# A nanobody against a putative D-alanine ligase subunit

The target is a putative D-alanine-poly(phosphoribitol) ligase subunit 2 from Nitrospirota, a modular protein of which this sequence may be one domain. The site spans helices and adjoining loops, combining hydrophobic side chains with polar and charged ones.

Target sequence: MRTAQETALAKHITEWVKRGRSTNGVDVPDFSEDTDLIAAGILDSRGFIEMMLEVEQQTGNRIDLNDIDPSEFTTIKGLCRCAMSQASPC

The binder is a 126-residue nanobody (VHH) that approaches through its CDR1 and CDR3 loops.

Starting design: QVQLVESGGGLVQAGGSLRLSCAVSGRIFDDDYVGWFRQAPGKEREFVATIGWSDGSTLYADSVKGRFTISRDTAKNMVFLQMNSLKIEDTALYYCAVIGTSLPRLLLRPRFYDYWGQGTQVTVSS

The two are predicted to dock like this:
């Protein structure tokens, strides 16, 4: 079950990723919140960390990488769900 | 923007030693790590060892601790893997790769390494 807050966060993060890519003067290829941003080459390792930090800033929640496999959250939808669910198996 | 070329693989008897080299060209940042992964036939690519480019900090897979040593020469843009006491199960295609973070959980994961070499084959015989 997806909350309005989670949906708004995912929209914000999607636009945030698009802004970061478009500042290089190159058209941003289409992607969705379900796209694996690492596997698709949309973000590199540094970009993934920056996205996680943006999610933490927007939610006020810390994402604990030491307890969770970050590769499970390389989609915007998955990362945002993890950050919004304080009781999640995240 | 970064290119990696492995060398030094070959055939060696169990108990023997090999030294792998990784020539790095292009821009390497101070907080990058350069690591070694290996892939045996029918298996997924597996973490072996990684080293911080600037600080020389190392992390090893449990299966190779005490037998393998990673090192780097920043003046020559080289990373090395000294492999001692080789076992038949060390047989694999060995890759070097670069990642732009020092977070330990990401250092173990091949999917987060941004640039990869073509690999060099290591075959350990009985």
């Amino acid at each position: 079950m997806r909350t309005a807050q989670e949906t708004a966060l995912a929209k914000h993060i999607t636009e945030w990723v698009k802004r970061g890519r478009s500042t290089n003067g190159v058209d941003v290829p289409d992607f969705s919140e379900d796209t694996d941003l690492i596997a698709a080459g949309i973000l590199d390792s540094r970009g993934f960390i920056e996205m996680m930090l943006e999610v933490e800033q927007q939610t006020g929640n810390r994402i604990d990488l030491n307890d969770i496999d970050p590769s499970e959250f390389t989609t915007i939808k998955g990362l945002c769900r993890c950050a919004m669910s304080q009781a999640s198996p995240c | 923007q970064v290119q990696l070329v492995e060398s030094g693989g070959g055939l060696v008897q169990a108990g023997g030693s090999l030294r792998l080299s990784c020539a790095v060209s292009g821009r390497i940042f101070d907080d990058d790590y350069v690591g070694w992964f290996r892939q045996a036939p029918g298996k997924e690519r597996e973490f072996v060892a990684t080293i911080g480019w600037s600080d020389g900090s190392t992390l090893y897979a449990d299966s190779v601790k005490g037998r393998f040593t990673i090192s780097r020469d920043t003046a020559k843009n080289m990373v090395f893997l000294q492999m001692n006491s080789l076992k038949i199960e060390d047989t694999a295609l060995y890759y070097c790769a670069v990642i732009g973070t020092s977070l330990p959980r990401l250092l173990l994961r091949p999917r987060f390494y941004d640039y990869w070499g073509q690999g060099t084959q290591v075959t350990v015989s009985s």

All structures and effects on binding are computed, not measured, and may be mistaken. Numbering runs sequentially along each chain and follows no antibody scheme. Each step mutates the best design so far and is compared with it.

## CDR1 and the first half of CDR3

Step 1 combines D31F, I99L and L106S and ranks lower than the start. Binder D31 originally forms a salt bridge with target R46, I99 grazes target S45, and L106 rests on target P70. The variant has no reliable pose, so the lost charge and hydrophobic surface are only plausible causes.

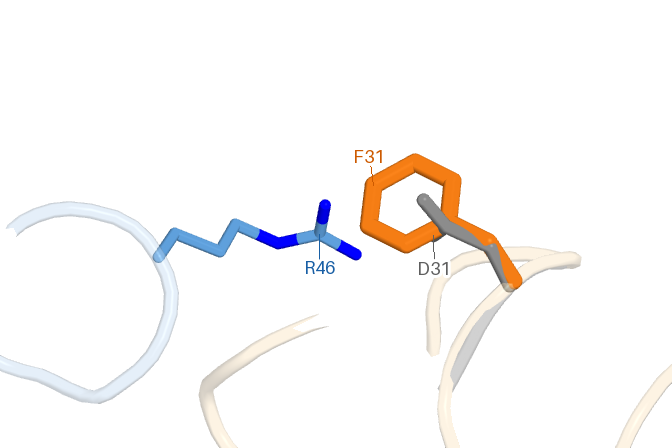
D31F overlaid on the earlier pose beside target R46, with the old side chain gray, the new one orange and target residues blue. Here and below, any dashes link polar atoms that lie close in one sampled model; only those that persist from model to model count as bonds in the text.

In step 2, I99K, T101P and L106Q are predicted to weaken binding. Binder I99 and T101 lightly touch target S45, with T101 also near target I49. The new contacts are uncertain, but proline may constrain the loop, and glutamine puts a polar group where leucine meets target P70.

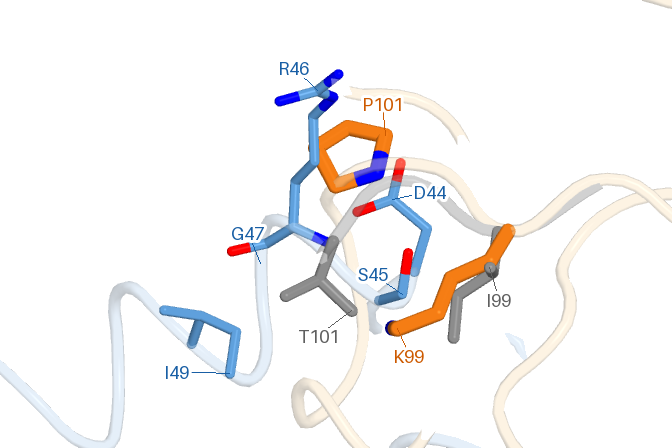
T101P and I99K overlaid on the earlier pose near target D44, S45 and I49.

## The ends of CDR3

G100S, F112W and D114Q underperform in silico in step 3. In the starting binder, the G100 backbone and D114 hydrogen-bond to target S45, while F112 sits among target I38, F48, P70, S71 and T74. All three replacements are larger and may crowd the site, although the variant cannot be placed with confidence.

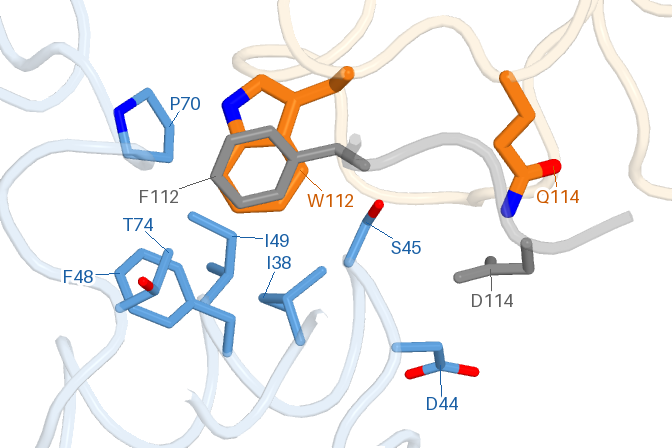
F112W and D114Q with target I38, D44, S45 and F48.

Step 4 introduces G100D, R111Q and F112N, which are predicted to impair binding. Glutamine cannot keep binder R111's salt bridge to target D36, and asparagine lacks the ring that covers target I38 and F48. Either loss could matter, but no dependable structure emerges to tell them apart.

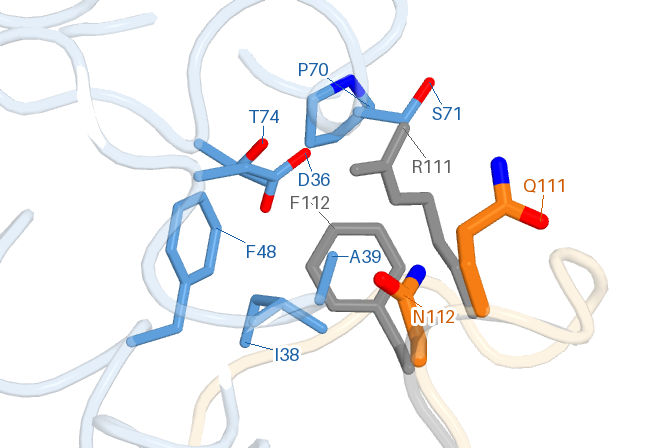
F112N and R111Q overlaid on the earlier pose near target D36, I38 and F48.

## The surface around target I49 and L65

With F29K, D31L and L103M, step 5 ranks lower. Binder F29 skims target R46, D31 pairs with that arginine, and L103 lies against target I49 and L65. The new pose is unresolved, though the loss of an acidic partner for the arginine echoes step 1.

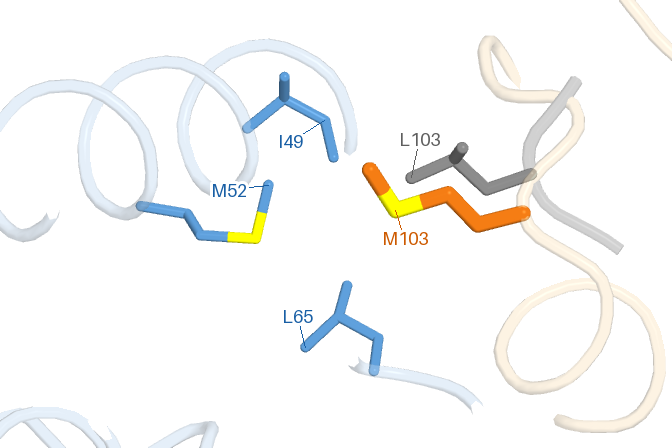
L103M beside target I49, M52 and L65.

Step 6 brings L103F, R105Q and R111K, which are predicted to strengthen binding greatly. Binder F103 keeps target I49 and reaches M52 in place of L65. Q105 hydrogen-bonds to the backbone of target L65 as well as N66, and K111 retains the salt bridge to target D36 while leaning on I38 and T74.

Nearby, binder L106 moves from target P70 to F48, T101 settles on target I49, and R109 loses its salt bridge to target D69. Better coverage of the hydrophobic surface may explain the gain, but no single mutation can be credited. All three are carried forward.

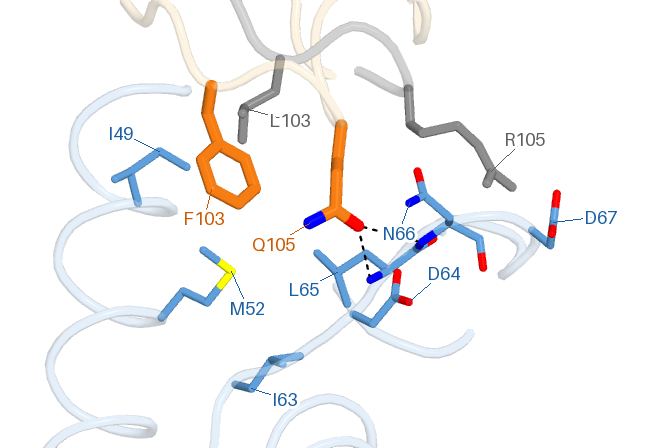
R105Q and L103F with target I49, M52, L65 and N66.

F103I, Q105R and D114R rank far lower in step 7. They remove the ring on target I49 and M52, the amide at the target's L65 and N66 backbone, and the carboxylate bonded to target S45. No trustworthy pose shows what replaces these contacts.

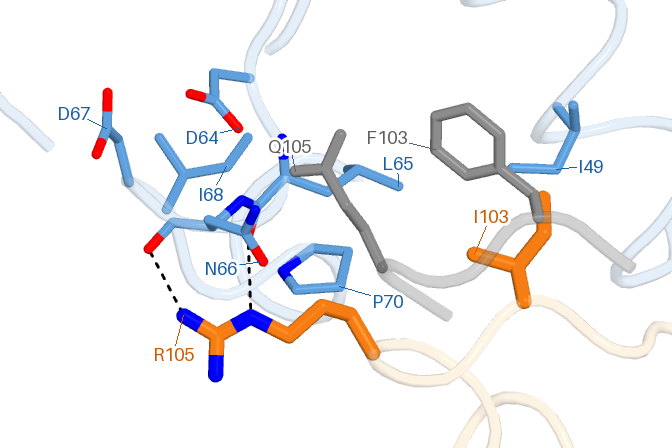
Q105R and F103I near target I49, L65 and N66.

## The aromatic patch at target F48 and F73

In step 8, F103I, L106R and F112Y are predicted to weaken binding sharply. Binder L106 covers target F48 and I49, and F112 meets target I38, F48, F73 and T74. Burying a charge or a hydroxyl here may be costly, although the variant's placement is uncertain.

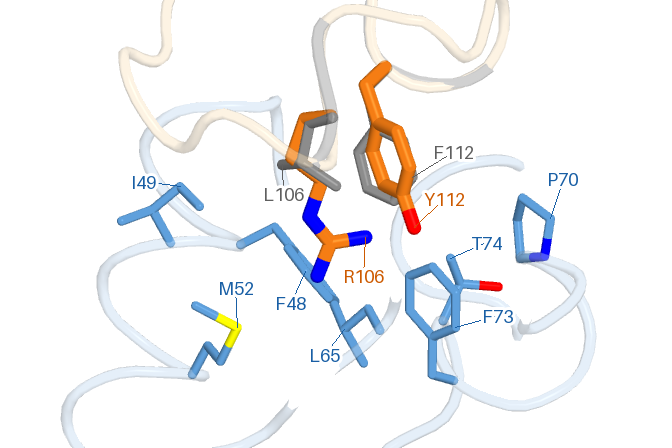
F112Y and L106R overlaid on the earlier pose near target F48, I49 and F73.

Step 9, with G100S, L106E and F112L, underperforms heavily in silico. Again no clear pose forms. A negative charge now replaces the leucine on target F48, and the neighboring binder ring is gone. Steps 8 and 9 together suggest that this patch suits neither charge, though other mutations accompany both.

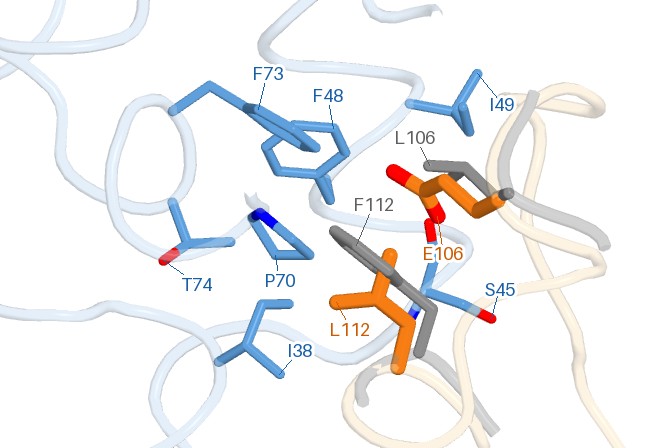
F112L and L106E overlaid on the earlier pose near target I38, F48 and F73.

G100N and L106M leave the ranking about the same in step 10. Binder M106 keeps target F48 and I49 and adds S45, while N100 loses glycine's backbone hydrogen bonds to target S45 and R46. The pose shifts, breaking binder D32's salt bridge to target R46 and bringing Q105 against target I68 and P70. Gains and losses may cancel, and neither mutation is kept.

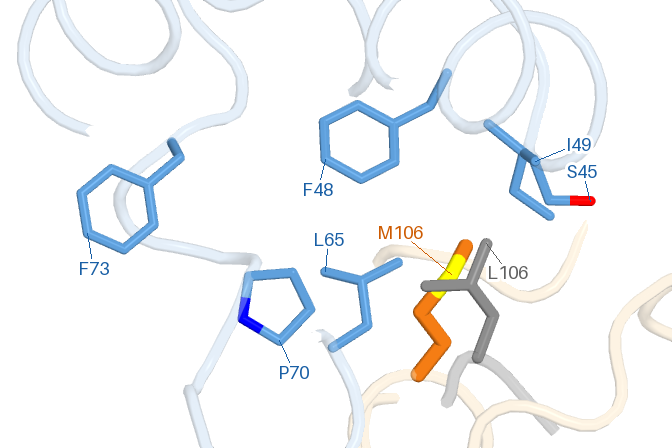
L106M among target S45, F48 and I49.

## Target P70 and the preceding loop

Step 11 pairs Y33S with R109Y and is predicted to improve binding. Binder position 33 has no steady target contact before or after. R109 hydrogen-bonds to the backbone of target L65 and I68 and lies on P70 and F73, whereas Y109 keeps only the proline contact. These contacts do not explain the gain. Both mutations join the best design so far.

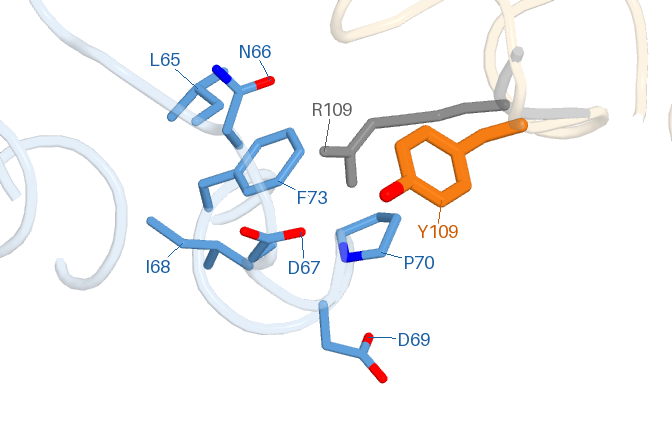
R109Y beside target L65, I68, P70 and F73.

F103I and Q105R, now without D114R, rank lower in step 12. Binder I103 hardly reaches target I49 and loses M52. R105 trades the hydrogen bond to target L65 for one to the I63 backbone and forms a salt bridge with target E56, but also approaches the like-charged R62. The new ion pair apparently cannot offset poorer packing and repulsion.

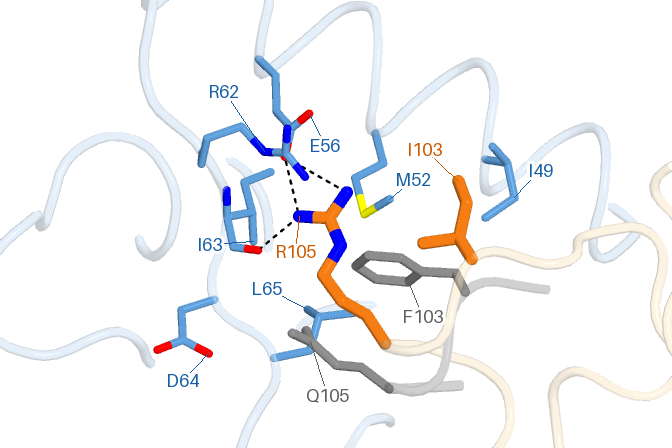
Q105R and F103I with target I49, M52, E56 and R62.

## From target D36 across to F48

Y109R and K111W are predicted to impair binding severely in step 13. Binder K111 offers a charge to target D36, a hydrogen bond to target T74 and a slender chain to target I38. Tryptophan is bulky and neutral, which may explain the loss, but there is no credible pose to examine.

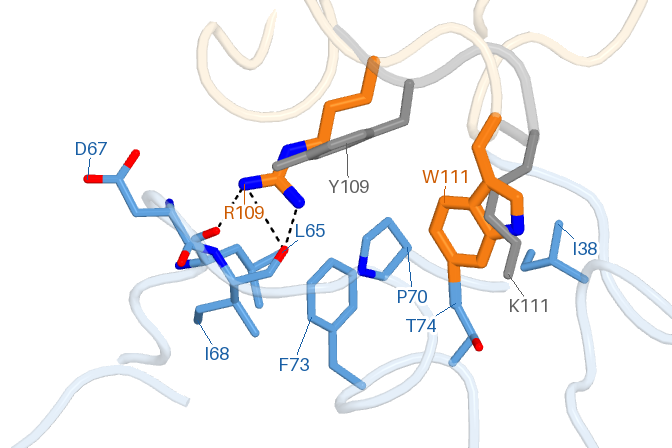
K111W and Y109R near target I38, P70 and T74.

In step 14, G100Y and L106F rank far lower. Binder Y100 lies against target R46 but gives up the backbone hydrogen bond to S45. F106 gains target M52 and L65 while losing F73. Binder D31's salt bridge and Q105's hydrogen bond to the target backbone also vanish, suggesting that the added bulk displaces polar anchors.

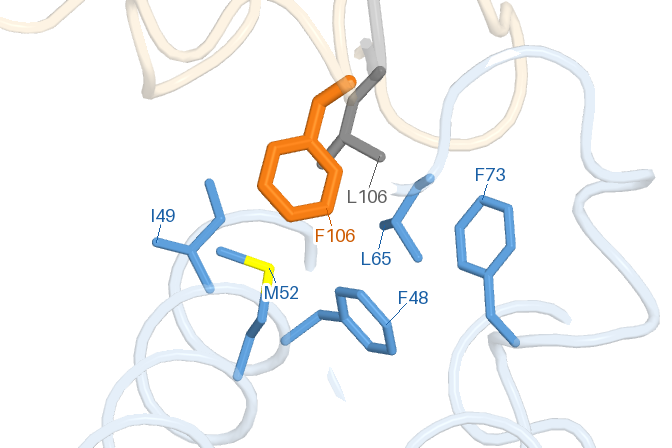
L106F among target F48, I49, M52, L65 and F73.

Step 15 restores two starting residues through Y109R and K111R and underperforms markedly in silico. Binder R109 only brushes target P70. R111 keeps the salt bridge to target D36 but loses lysine's contacts with target I38 and T74, so charge alone seems insufficient here.

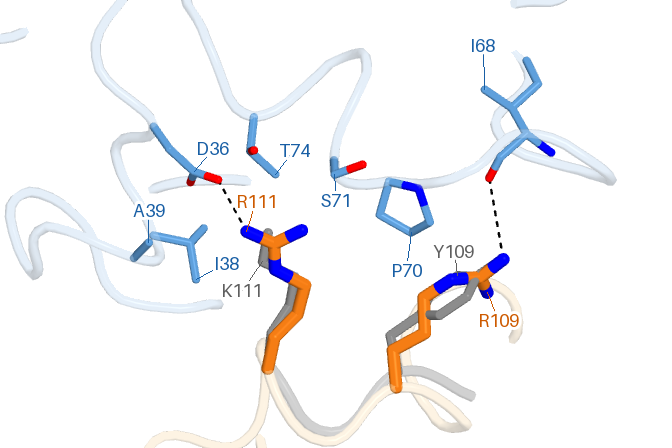
K111R and Y109R with target D36, I38, P70 and T74.

F29W and F112V, in step 16, are predicted to weaken binding greatly. Binder W29 gains packing against target R46, but V112 only grazes target I38 and S45, leaving F48, F73 and T74. Binder K111 also loses target I38. The space vacated by the phenyl ring is the likelier cause.

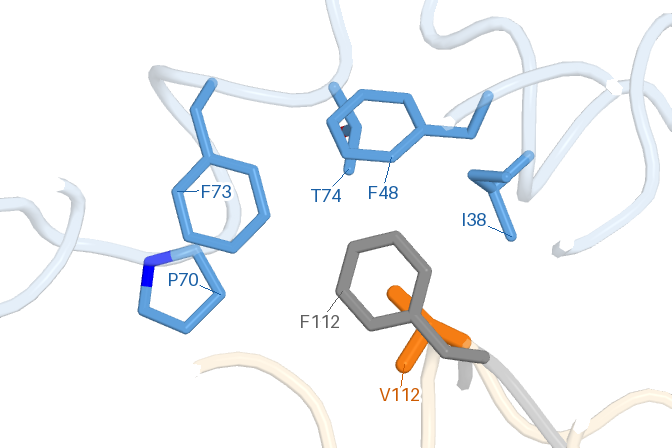
F112V beside target I38, F48, F73 and T74.

## The helix bearing target S45, R46 and F48

L106M and D114L rank far lower in step 17. Binder D114 hydrogen-bonds to both the backbone and side chain of target S45, which a leucine side chain cannot do. The variant's pose is undetermined, but because L106M is tolerated in step 10, suspicion falls on D114L.

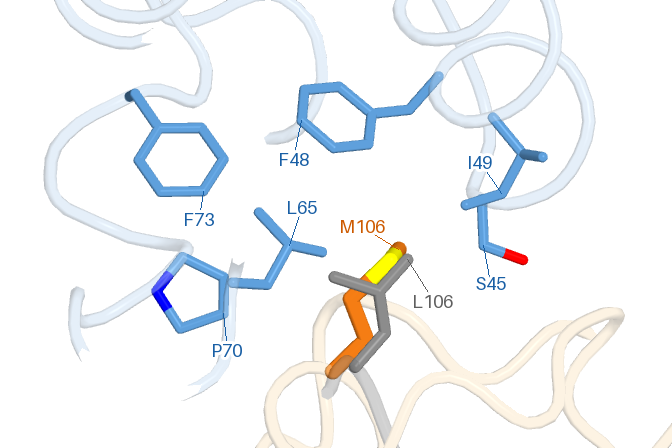
L106M with target S45, F48, I49 and F73.

Step 18 combines D32E and I99Y and is predicted to impair binding substantially. Binder D32 forms a salt bridge with target R46, and I99 rests on target S45. A longer acid and a large ring may overfill this region, though no reliable structure confirms it.

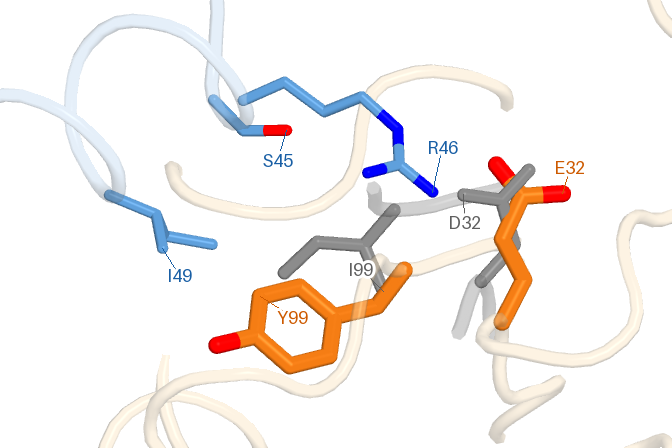
D32E and I99Y near target S45, R46 and I49.

With P104V and L106I, step 19 outperforms the best design so far in silico. Binder position 104 makes no lasting target contact in either form, and I106 keeps target F48 and F73 while releasing I49. The contacts offer no clear reason, although replacing proline may let the loop settle differently. Both mutations are kept.

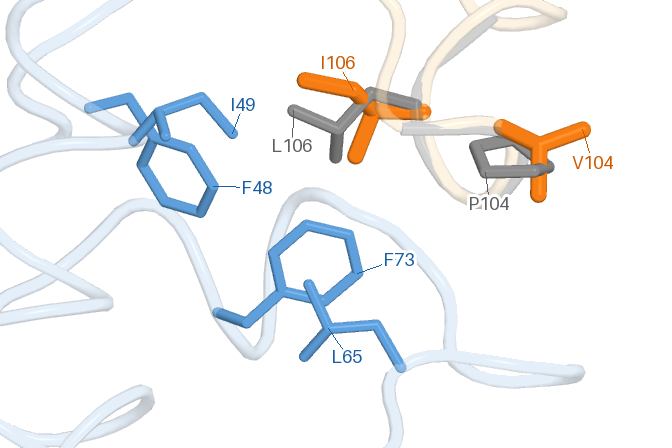
L106I and P104V with target F48, I49 and F73.

## The interface as a whole

The step 19 design is the overall best, carrying Y33S, L103F, P104V, R105Q, L106I, R109Y and R111K. It ranks far higher than the start, and its interface is predicted with confidence.

Final design: QVQLVESGGGLVQAGGSLRLSCAVSGRIFDDDSVGWFRQAPGKEREFVATIGWSDGSTLYADSVKGRFTISRDTAKNMVFLQMNSLKIEDTALYYCAVIGTSFVQILLYPKFYDYWGQGTQVTVSS

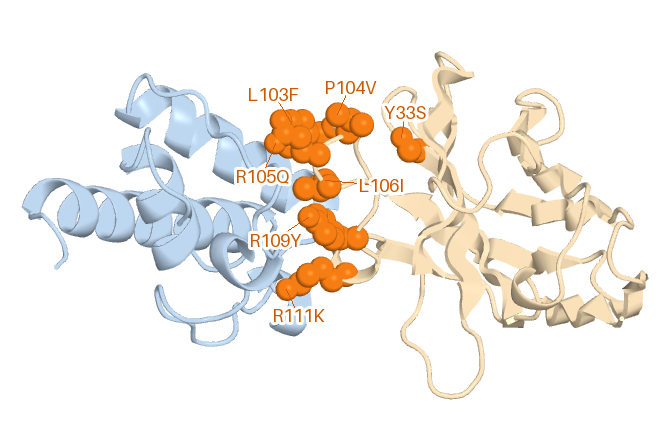
The final complex, with the target pale blue, the binder pale orange and side chains that differ from the start shown as orange spheres.

Because the mutations come in groups, preferences at single positions are inferences. The predictions favor a hydrophobic center in CDR3: phenylalanine at binder position 103 for target I49 and M52, a medium-sized nonpolar residue such as isoleucine at 106 for target F48 and F73, and phenylalanine at 112 for target I38, F48, F73 and T74.

Around that center, they favor well-fitted polar anchors. Binder D31 and D32 pair with target R46, G100 and D114 hydrogen-bond to target S45, and Q105 meets the backbone of target L65 and N66. Binder K111 both pairs with target D36 and packs beside it, while Y109 covers target P70.

The predictions disfavor designs that put a charged or polar residue at binder position 106, remove the ring at 103, replace F112 or K111, strip the acids from 31 or 114, or crowd 99 and 100 with aromatic side chains.